Mutating a minibinder against a ribbon-helix-helix domain-containing protein

Target, a ribbon-helix-helix domain-containing protein from Gammaproteobacteria (possibly one domain of it): MCEIFSQQPQENYQTIARSIRIDGHATSIKLEASFWQILEEIAEQQDLTLARFISTIHNEALQHNGEINNFTSLLRCACLIYLRHPDNVMEMVKQQLNQHGQKI

Starting binder, 81 residues: SPRRSLRRFKELLIERLGPFFERSGREAEVYEAFDEAESEEELISLILEFIEEAGMSEEEYGKFVGTFIEVIREVAAEESQ

The predicted pose of the binder on its target:
């Protein structure tokens, strides 16, 4: 068990490009492997696909700021906030799903 | 308390990431921004901005981010009691 947590290989911070569908558009996102793992963890805890979870972050940012200047930086920030205050991110996701579910 | 948690987070970030800031020559700018920050989200955003501007090697970047995550986990563990 302890040996699993001793490794911090450089590939954990290698960037990986993935194509994610946001609101019907394929968007190429380049993030470090560790941040992809955190995004997948959050999505699984909410019973969402990765694409749907990333879309909730996208929609939240648009609602608060009206625009998105650096989406990869926003995703990294969401991951780090999750590590610090997981309930804040989980609550944001629930609110976004409720708002979208109520709009036609 | 939120103020004590924020102060502790700043202290650990300076202690653990200070060598990286100092090698960049931007430590005074970073620490002034830390003094003005009013939330942990602000601190996280400042550090991510520093990473984008610093031009680190892949190895140094990995050490930086790993240390940053360790600090976040340490503060979270202290508060979860």
């Amino acid at each position: 068990m302890c040996e699993i947590f001793s490794q911090q290989p450089q590939e954990n911070y290698q960037t990986i490009a993935r194509s994610i569908r946001i609101d019907g558009h394929a968007t190429s996102i380049k993030l470090e492997a560790s941040f992809w793992q955190i995004l997948e963890e959050i999505a699984e805890q909410q019973d969402l696909t990765l694409a749907r979870f990333i879309s909730t972050i996208h929609n939240e940012a648009l609602q608060h700021n009206g625009e998105i200047n650096n989406f990869t930086s926003l995703l990294r920030c969401a991951c780090l906030i999750y590590l610090r205050h997981p309930d804040n991110v989980m609550e944001m996701v629930k609110q976004q799903l409720n708002q979208h579910g109520q709009k036609i | 308390s939120p103020r004590r948690s924020l102060r502790r987070f700043k202290e650990l970030l300076i202690e653990r990431l200070g060598p990286f800031f100092e090698r960049s020559g931007r430590e005074a700018e970073v620490y002034e921004a830390f003094d003005e920050a009013e939330s942990e989200e602000e601190l996280i955003s400042l550090i991510l901005e520093f990473i984008e501007e610093a031009g680190m090697s892949e190895e140094e970047y990995g050490k930086f981010v790993g240390t940053f995550i360790e600090v976040i986990r340490e503060v979270a563990a202290e508060e979860s009691q």

The site is mostly helical. Binder helix 3 (Ile44, Leu48) and helix 4 (Val65, Phe68, Ile69, Ile72) cover a nonpolar patch made of target Phe35, Cys77, Leu80, Ile81 and Leu83. Around it lie polar target residues: Glu32, Asn70, Ser73, Arg76, Arg84 and His85. All structures and binding effects here are computed, and none is measured. Each design is made from the baseline, the best design so far, and compared with it.

1. The first design carries p.Ser45Val/p.Leu48Met in helix 3. Binder Ser45 grazes target Cys77, and Leu48 rests against target Arg76, Cys77 and Leu80. The predicted binding call for the pair is a gain, and both mutations enter the baseline. Val45 and Met48 keep the same partners, while binder Glu41 gains a hydrogen bond to target Asn88 and binder Ile44 leaves Cys77. A less polar valine and a flexible methionine may fit this patch better, but their effects cannot be separated.

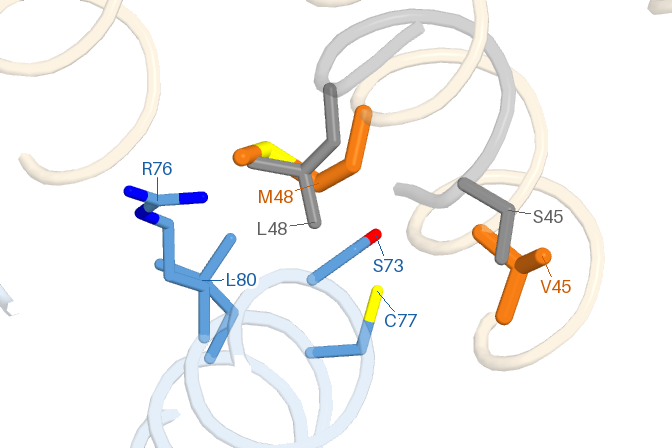
Mutations p.Ser45Val/p.Leu48Met, old side chains in gray and new in orange, with target Ser73, Arg76, Cys77 and Leu80 in blue. In every panel, a dashed line is a polar contact in that particular model; the description keeps to bonds found in a majority of the models.

2. In helix 4, p.Arg73His/p.Glu79Gln replaces an arginine that brushes target Leu83 and a glutamate salt-bridged to target Arg84. Predicted binding is down against the baseline, which stands. His73 has no steady partner, and Gln79 holds Arg84 by a hydrogen bond only. Losing the charge pair is a plausible cost, though His73 may contribute.

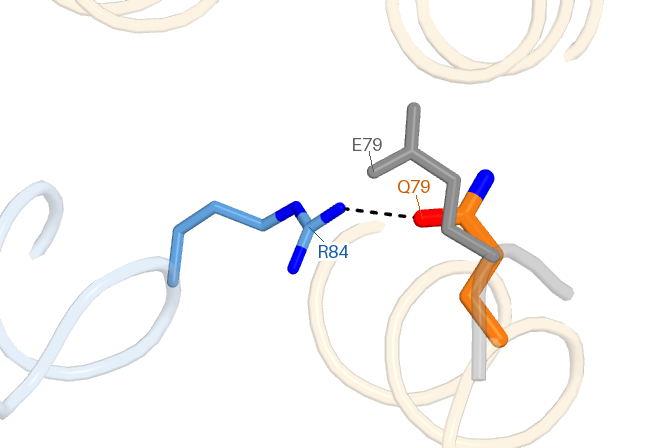
Mutation p.Glu79Gln beside target Arg84.

3. Mutations p.Ile44Val/p.Phe68His alter two binder residues that sit on target Leu80, with Ile44 also touching target Ile81. Owing to the pair, the modelled complex weakens greatly, and neither is kept. The binder shifts: Val44 meets target Cys77 and Leu80 but not Ile81, His68 stays on Leu80, and binder Val75 leaves target Arg84. A smaller side chain and a more polar ring probably cover the nonpolar patch less well, despite new contacts elsewhere.

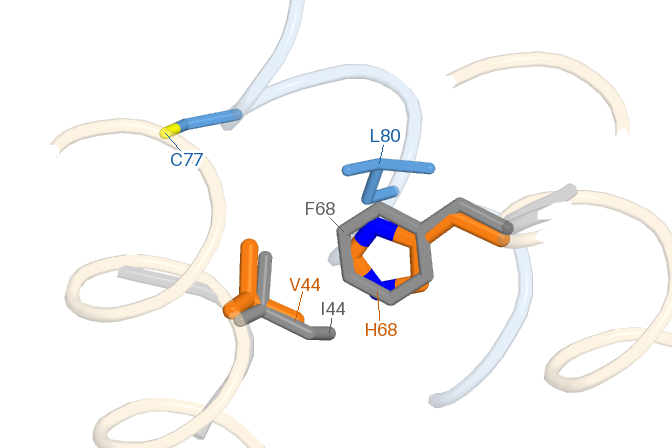
Mutations p.Ile44Val/p.Phe68His with target Cys77 and Leu80, the old binder overlaid on the new pose.

4. Mutation p.Tyr61Phe removes a hydroxyl from helix 4. Binder Tyr61 lies against target Glu32 and hydrogen-bonds to it and to target Arg76. Applied to the baseline, the mutation is predicted to favor binding and is carried forward. Phe61 packs against both residues, binder Glu58 gains a hydrogen bond to target Thr15, and binder Ile69 loses target Leu80. Ring contact with the arginine may be worth more than the hydroxyl's bonds, which water can also supply.

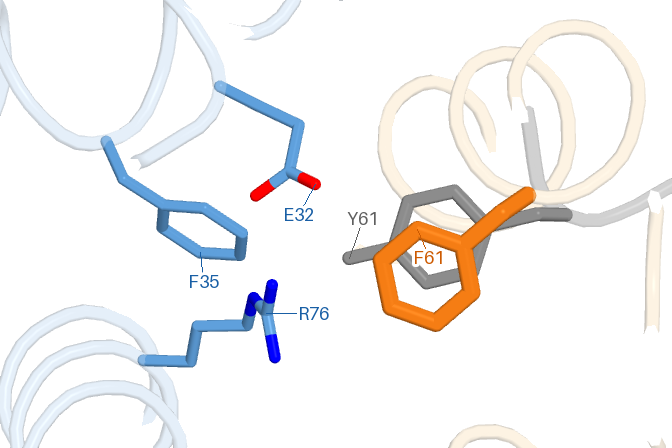
Mutation p.Tyr61Phe among target Glu32, Phe35 and Arg76.

5. This design carries p.Glu49Asp/p.Gly66Gln. Binder Glu49, in helix 3, has no stable contact, and Gly66, in helix 4, skims target Tyr13. The computed binding call is no change, so the baseline stays. Asp49 lightly touches target Ser73, His100 and Ile104. Gln66 hydrogen-bonds to target Ser34 and, along with binder Lys63, settles on Tyr13. These additions may only repay the cost of ordering flexible polar side chains.

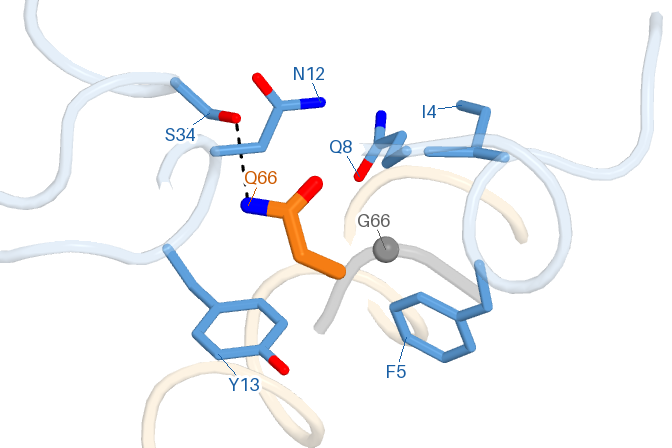
Mutation p.Gly66Gln with nearby target residues, including Gln8, Asn12, Tyr13 and Ser34.

6. Mutation p.Glu53Lys reverses a helix 3 charge that has no lasting contact with the target. Predicted binding is flat against the baseline, and the mutation is dropped. Lys53 finds no partner either, which likely explains the indifference to charge.

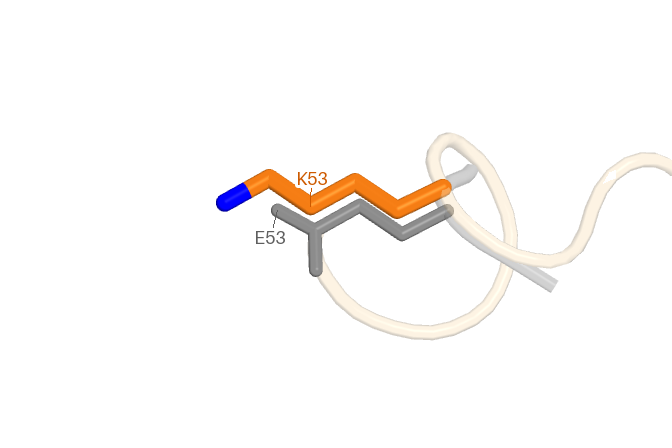
Mutation p.Glu53Lys, with no target residue near enough to draw.

7. Mutation p.Glu40Asp shortens a helix 3 residue that leans on target Arg84, salt-bridges to it and hydrogen-bonds to target His85. The modelled complex holds about as before, and the baseline keeps Glu40. Asp40 makes all the same contacts, suggesting that a carboxylate of either length serves here.

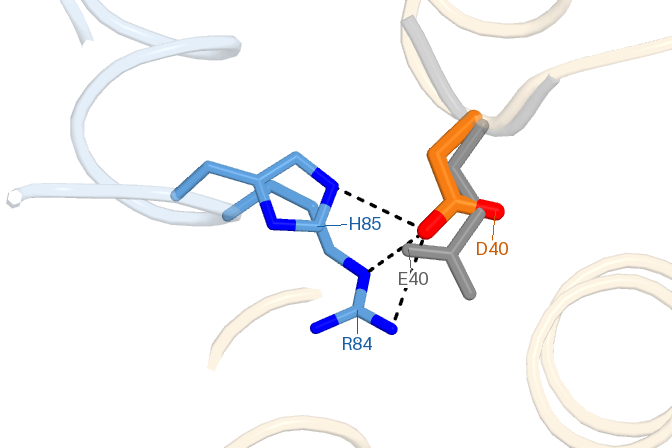
Mutation p.Glu40Asp with target Arg84 and His85, the old binder overlaid on the new pose.

8. This design combines p.Val45Lys/p.Glu52Gln/p.Val65Tyr. Binder Val45 grazes target Cys77, Glu52 hydrogen-bonds to target Ser73 and salt-bridges to target Arg76, and Val65 sits on target Phe35. The set is predicted to disfavor binding strongly and is discarded. The binder cannot be placed reliably, so no new contacts can be read. A charge near the nonpolar patch, a lost salt bridge and crowding at Phe35 are all possible causes.

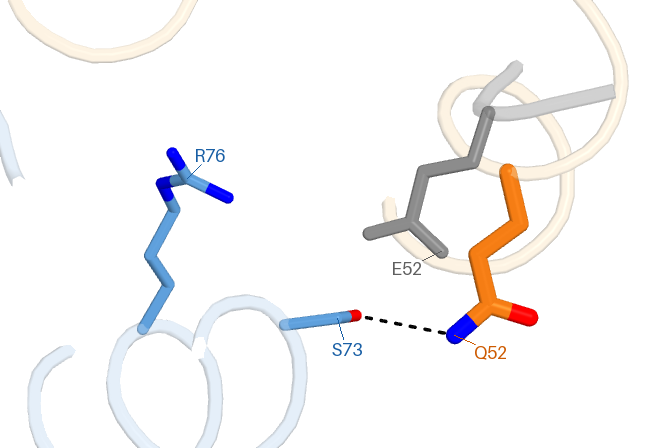
Mutation p.Glu52Gln with target Ser73 and Arg76.

9. Mutation p.Phe68Tyr adds a hydroxyl to the helix 4 ring that covers target Leu80. The predicted binding call is no change, and Phe68 stays. Tyr68 still covers Leu80, and binder Ile69 picks up target Phe35. The shared six-membered ring probably does the work, with the hydroxyl merely tolerated.

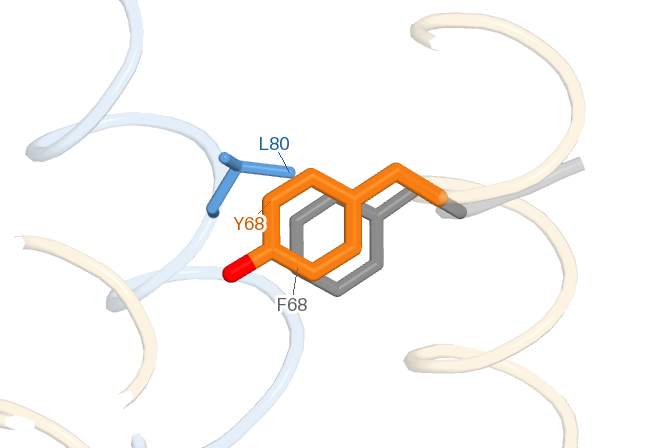
Mutation p.Phe68Tyr beside target Leu80.

10. Mutation p.Phe61Trp enlarges the binder ring lying against target Glu32 and Arg76. Computed binding is level with the baseline, which retains Phe61. Trp61 packs against that arginine and hydrogen-bonds to Glu32, while binder Glu58 loses its bond to target Thr15. Phenylalanine and tryptophan share the arginine packing that tyrosine lacks, supporting the idea that this contact matters.

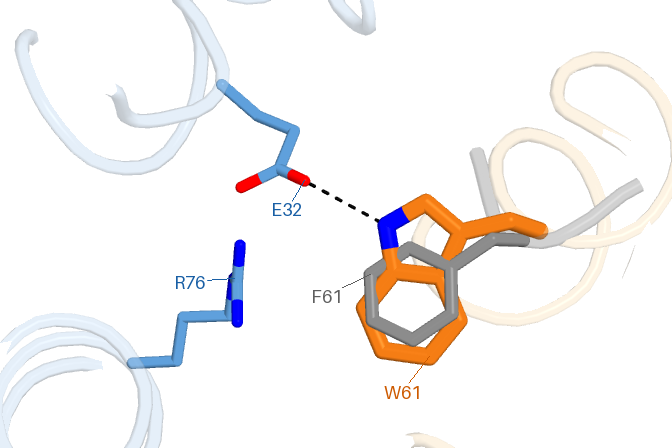
Mutation p.Phe61Trp with target Glu32 and Arg76.

11. This design carries p.Ile44Leu/p.Glu58Asp/p.Val65Ile. Binder Ile44 contacts target Leu80 and Ile81, Glu58 hydrogen-bonds to target Thr15, and Val65 meets target Phe35. Owing to these mutations, the predicted complex weakens sharply, and none is adopted. No trustworthy bound arrangement emerges to explain why. Each swap is chemically conservative, but altered branching or one extra carbon can upset a close fit.

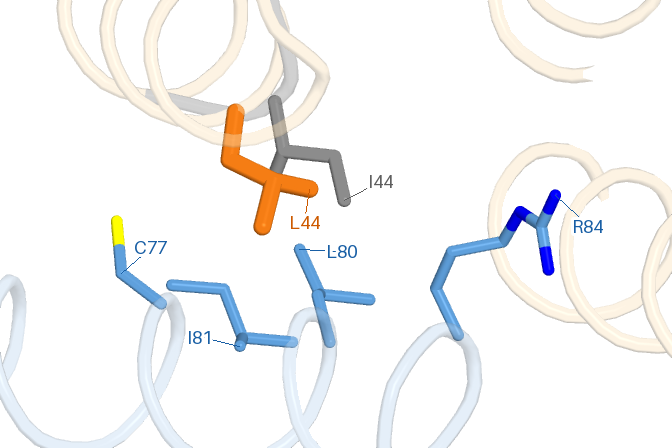
Mutation p.Ile44Leu, overlaid on the earlier pose, with target Cys77, Leu80, Ile81 and Arg84.

12. Mutation p.Glu58Asp now appears alone, shortening the helix 4 side chain bonded to target Thr15. Applied to the baseline, it is predicted to be binding-neutral and is not kept. Asp58 makes no steady contact, so that bond seems dispensable. This points to Leu44, Ile65 or their combination as the likely trouble in design 11.

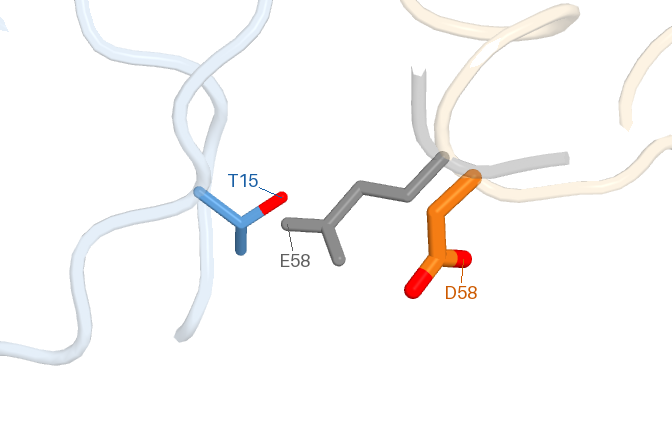
Mutation p.Glu58Asp beside target Thr15.

13. Mutation p.Gly62Leu adds a side chain where helix 4 only just reaches target Tyr13. The modelled binding call is no change, and Gly62 remains. Leu62 lies against target Tyr13 and Glu32. As in design 5, extra contact near Tyr13 seems to count for little, perhaps because this area stays partly exposed to water.

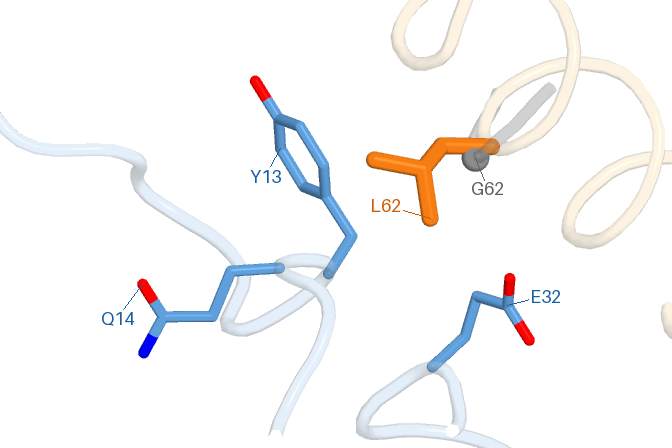
Mutation p.Gly62Leu with target Tyr13, Gln14 and Glu32.

14. Mutations p.Val65Ser/p.Gly66Thr/p.Ala76Arg all lie in helix 4. Binder Val65 rests on target Phe35, Gly66 skims target Tyr13, and Ala76 brushes target Leu83 and Arg84. Predicted binding is up against the baseline, and all three are carried forward. Ser65 keeps Phe35, and Thr66 packs against Tyr13. The binder's new Arg76 hydrogen-bonds to the backbone of target Leu83 and lies along target Arg84 and Pro86, despite the neighboring positive charge. Binder Glu52 gains a bond to target Asn70 and binder Glu58 a salt bridge to target Lys30, while binder Val75 leaves Arg84. The arginine's reach may help secure this edge of the site, but no mutation can be credited alone.

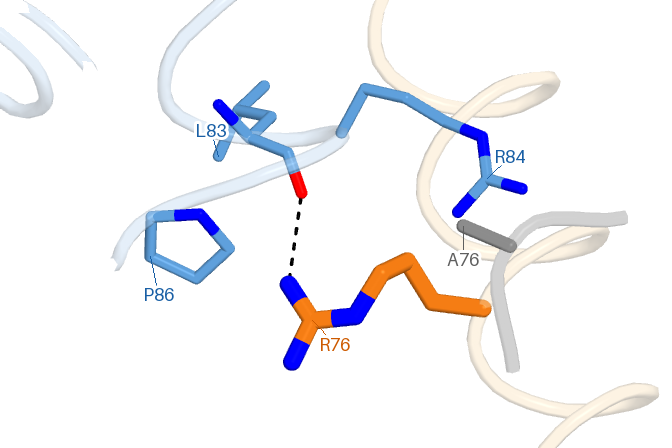
Mutation p.Ala76Arg with target Leu83, Arg84 and Pro86.

15. Mutations p.Glu42Ala/p.Glu52Asp trim two helix 3 acids. Binder Glu42 grazes target Gln96 and Gln99, while Glu52 bonds to target Asn70 and Ser73 and salt-bridges to target Arg76. The modelled complex weakens, so the baseline stands. Ala42 only brushes Gln96, Asp52 keeps just the Ser73 hydrogen bond, and binder Val45 comes off target Cys77. Aspartate is probably too short to span this polar cluster, although Ala42 may share the blame.

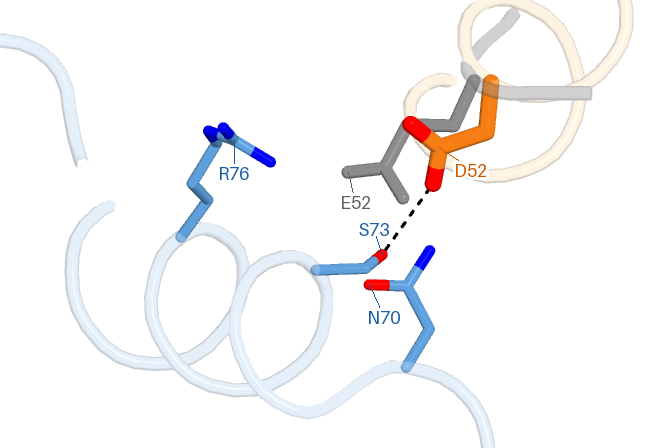
Mutation p.Glu52Asp with target Asn70, Ser73 and Arg76.

16. This design combines p.Glu42Met/p.Arg73Met/p.Glu79Asp. Binder Glu42 lightly touches target Gln96 and Gln99, Arg73 skims target Ile38 and Leu83, and Glu79 pairs with target Arg84. The set is predicted to disfavor binding and is dropped. Met42 gains a backbone hydrogen bond with Gln96, Met73 settles on Leu83, and Asp79 keeps the salt bridge. However, binder Glu58 loses target Thr15, and binder Ile69 loses target Phe35. Helix 4 may sit less well, but the contacts give no clear cause.

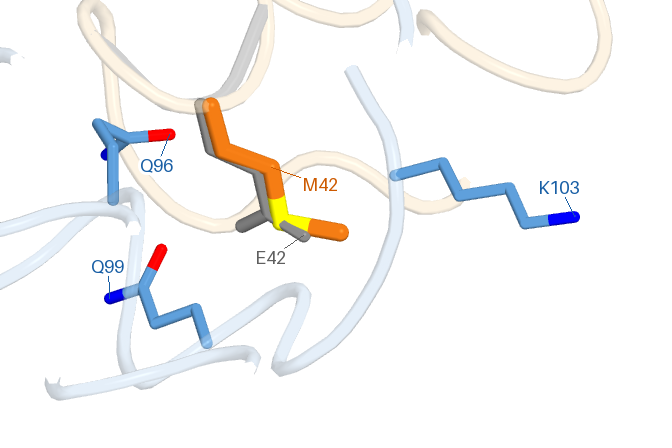
Mutation p.Glu42Met with target Gln96, Gln99 and Lys103.

17. This design carries p.Glu42Ala/p.Ile72Leu/p.Glu79Tyr. Binder Glu42 brushes target Gln96 and Gln99, Ile72 lies against target Leu80, Leu83 and Arg84, and Glu79 salt-bridges to that arginine. The predicted binding call is a loss, leaving the baseline unchanged. Leu72 keeps the same partners, while Ala42 and Tyr79 have no steady ones. Binder Phe9 now meets Arg84, but binder Ser5 loses its bond to it, as binder Glu52 does to target Asn70. Poorer polar pairing with Arg84 is a likely contributor, though it is not isolated.

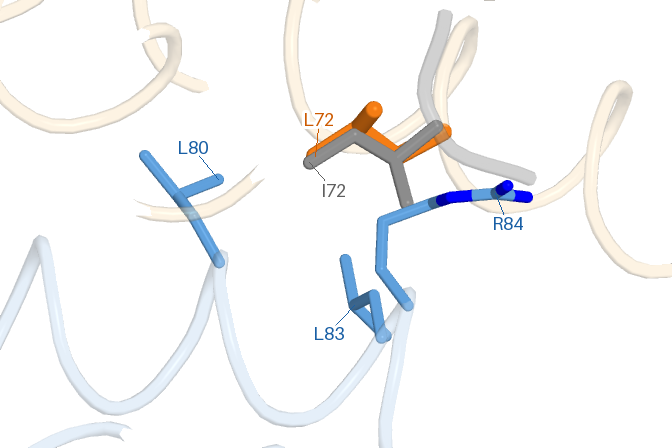
Mutation p.Ile72Leu with target Leu80, Leu83 and Arg84.

The best overall is design 14, which accumulates p.Ser45Val/p.Leu48Met/p.Tyr61Phe/p.Val65Ser/p.Gly66Thr/p.Ala76Arg. It is predicted to bind far better than the starting binder, and its interface is modelled with confidence.

Final binder: SPRRSLRRFKELLIERLGPFFERSGREAEVYEAFDEAESEEELIVLIMEFIEEAGMSEEEFGKFSTTFIEVIREVRAEESQ

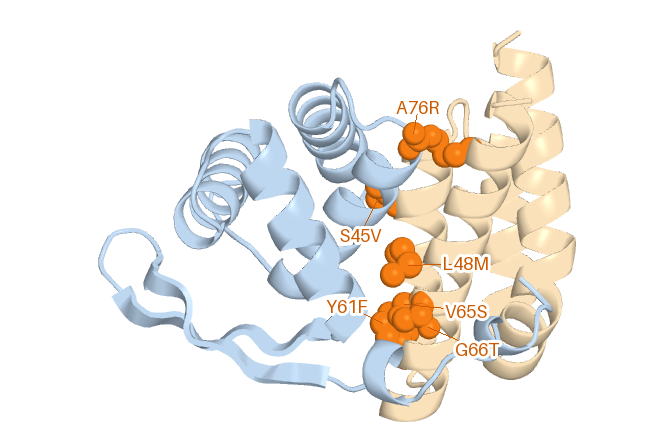
The whole final complex, with the target in pale blue, the binder in pale orange and side chains that differ from the start as orange spheres.

The predictions favor a binder that covers target Cys77, Leu80, Ile81 and Leu83 with closely fitting nonpolar side chains, here Ile44, Val45, Met48, Phe68, Ile69 and Ile72. Binder position 68 also accepts tyrosine, whereas position 61 does better with phenylalanine or tryptophan against target Arg76. Position 65 seems to need a small residue facing target Phe35, and Ser65, Thr66 and binder Arg76 are favored as a group.

At the rim, the predictions favor acids facing the target's arginines: binder Glu52 for target Arg76, and binder Glu79 plus either acid at position 40 for target Arg84. Every design that alters Glu52 or Glu79 loses predicted binding, and the largest losses come in designs that replace Ile44 or enlarge residue 65. These changes always occur alongside others, so they are risks to avoid rather than proven causes. Reversing the charge at binder position 53, shortening residue 58 or simply adding contact near target Tyr13 brings no predicted gain.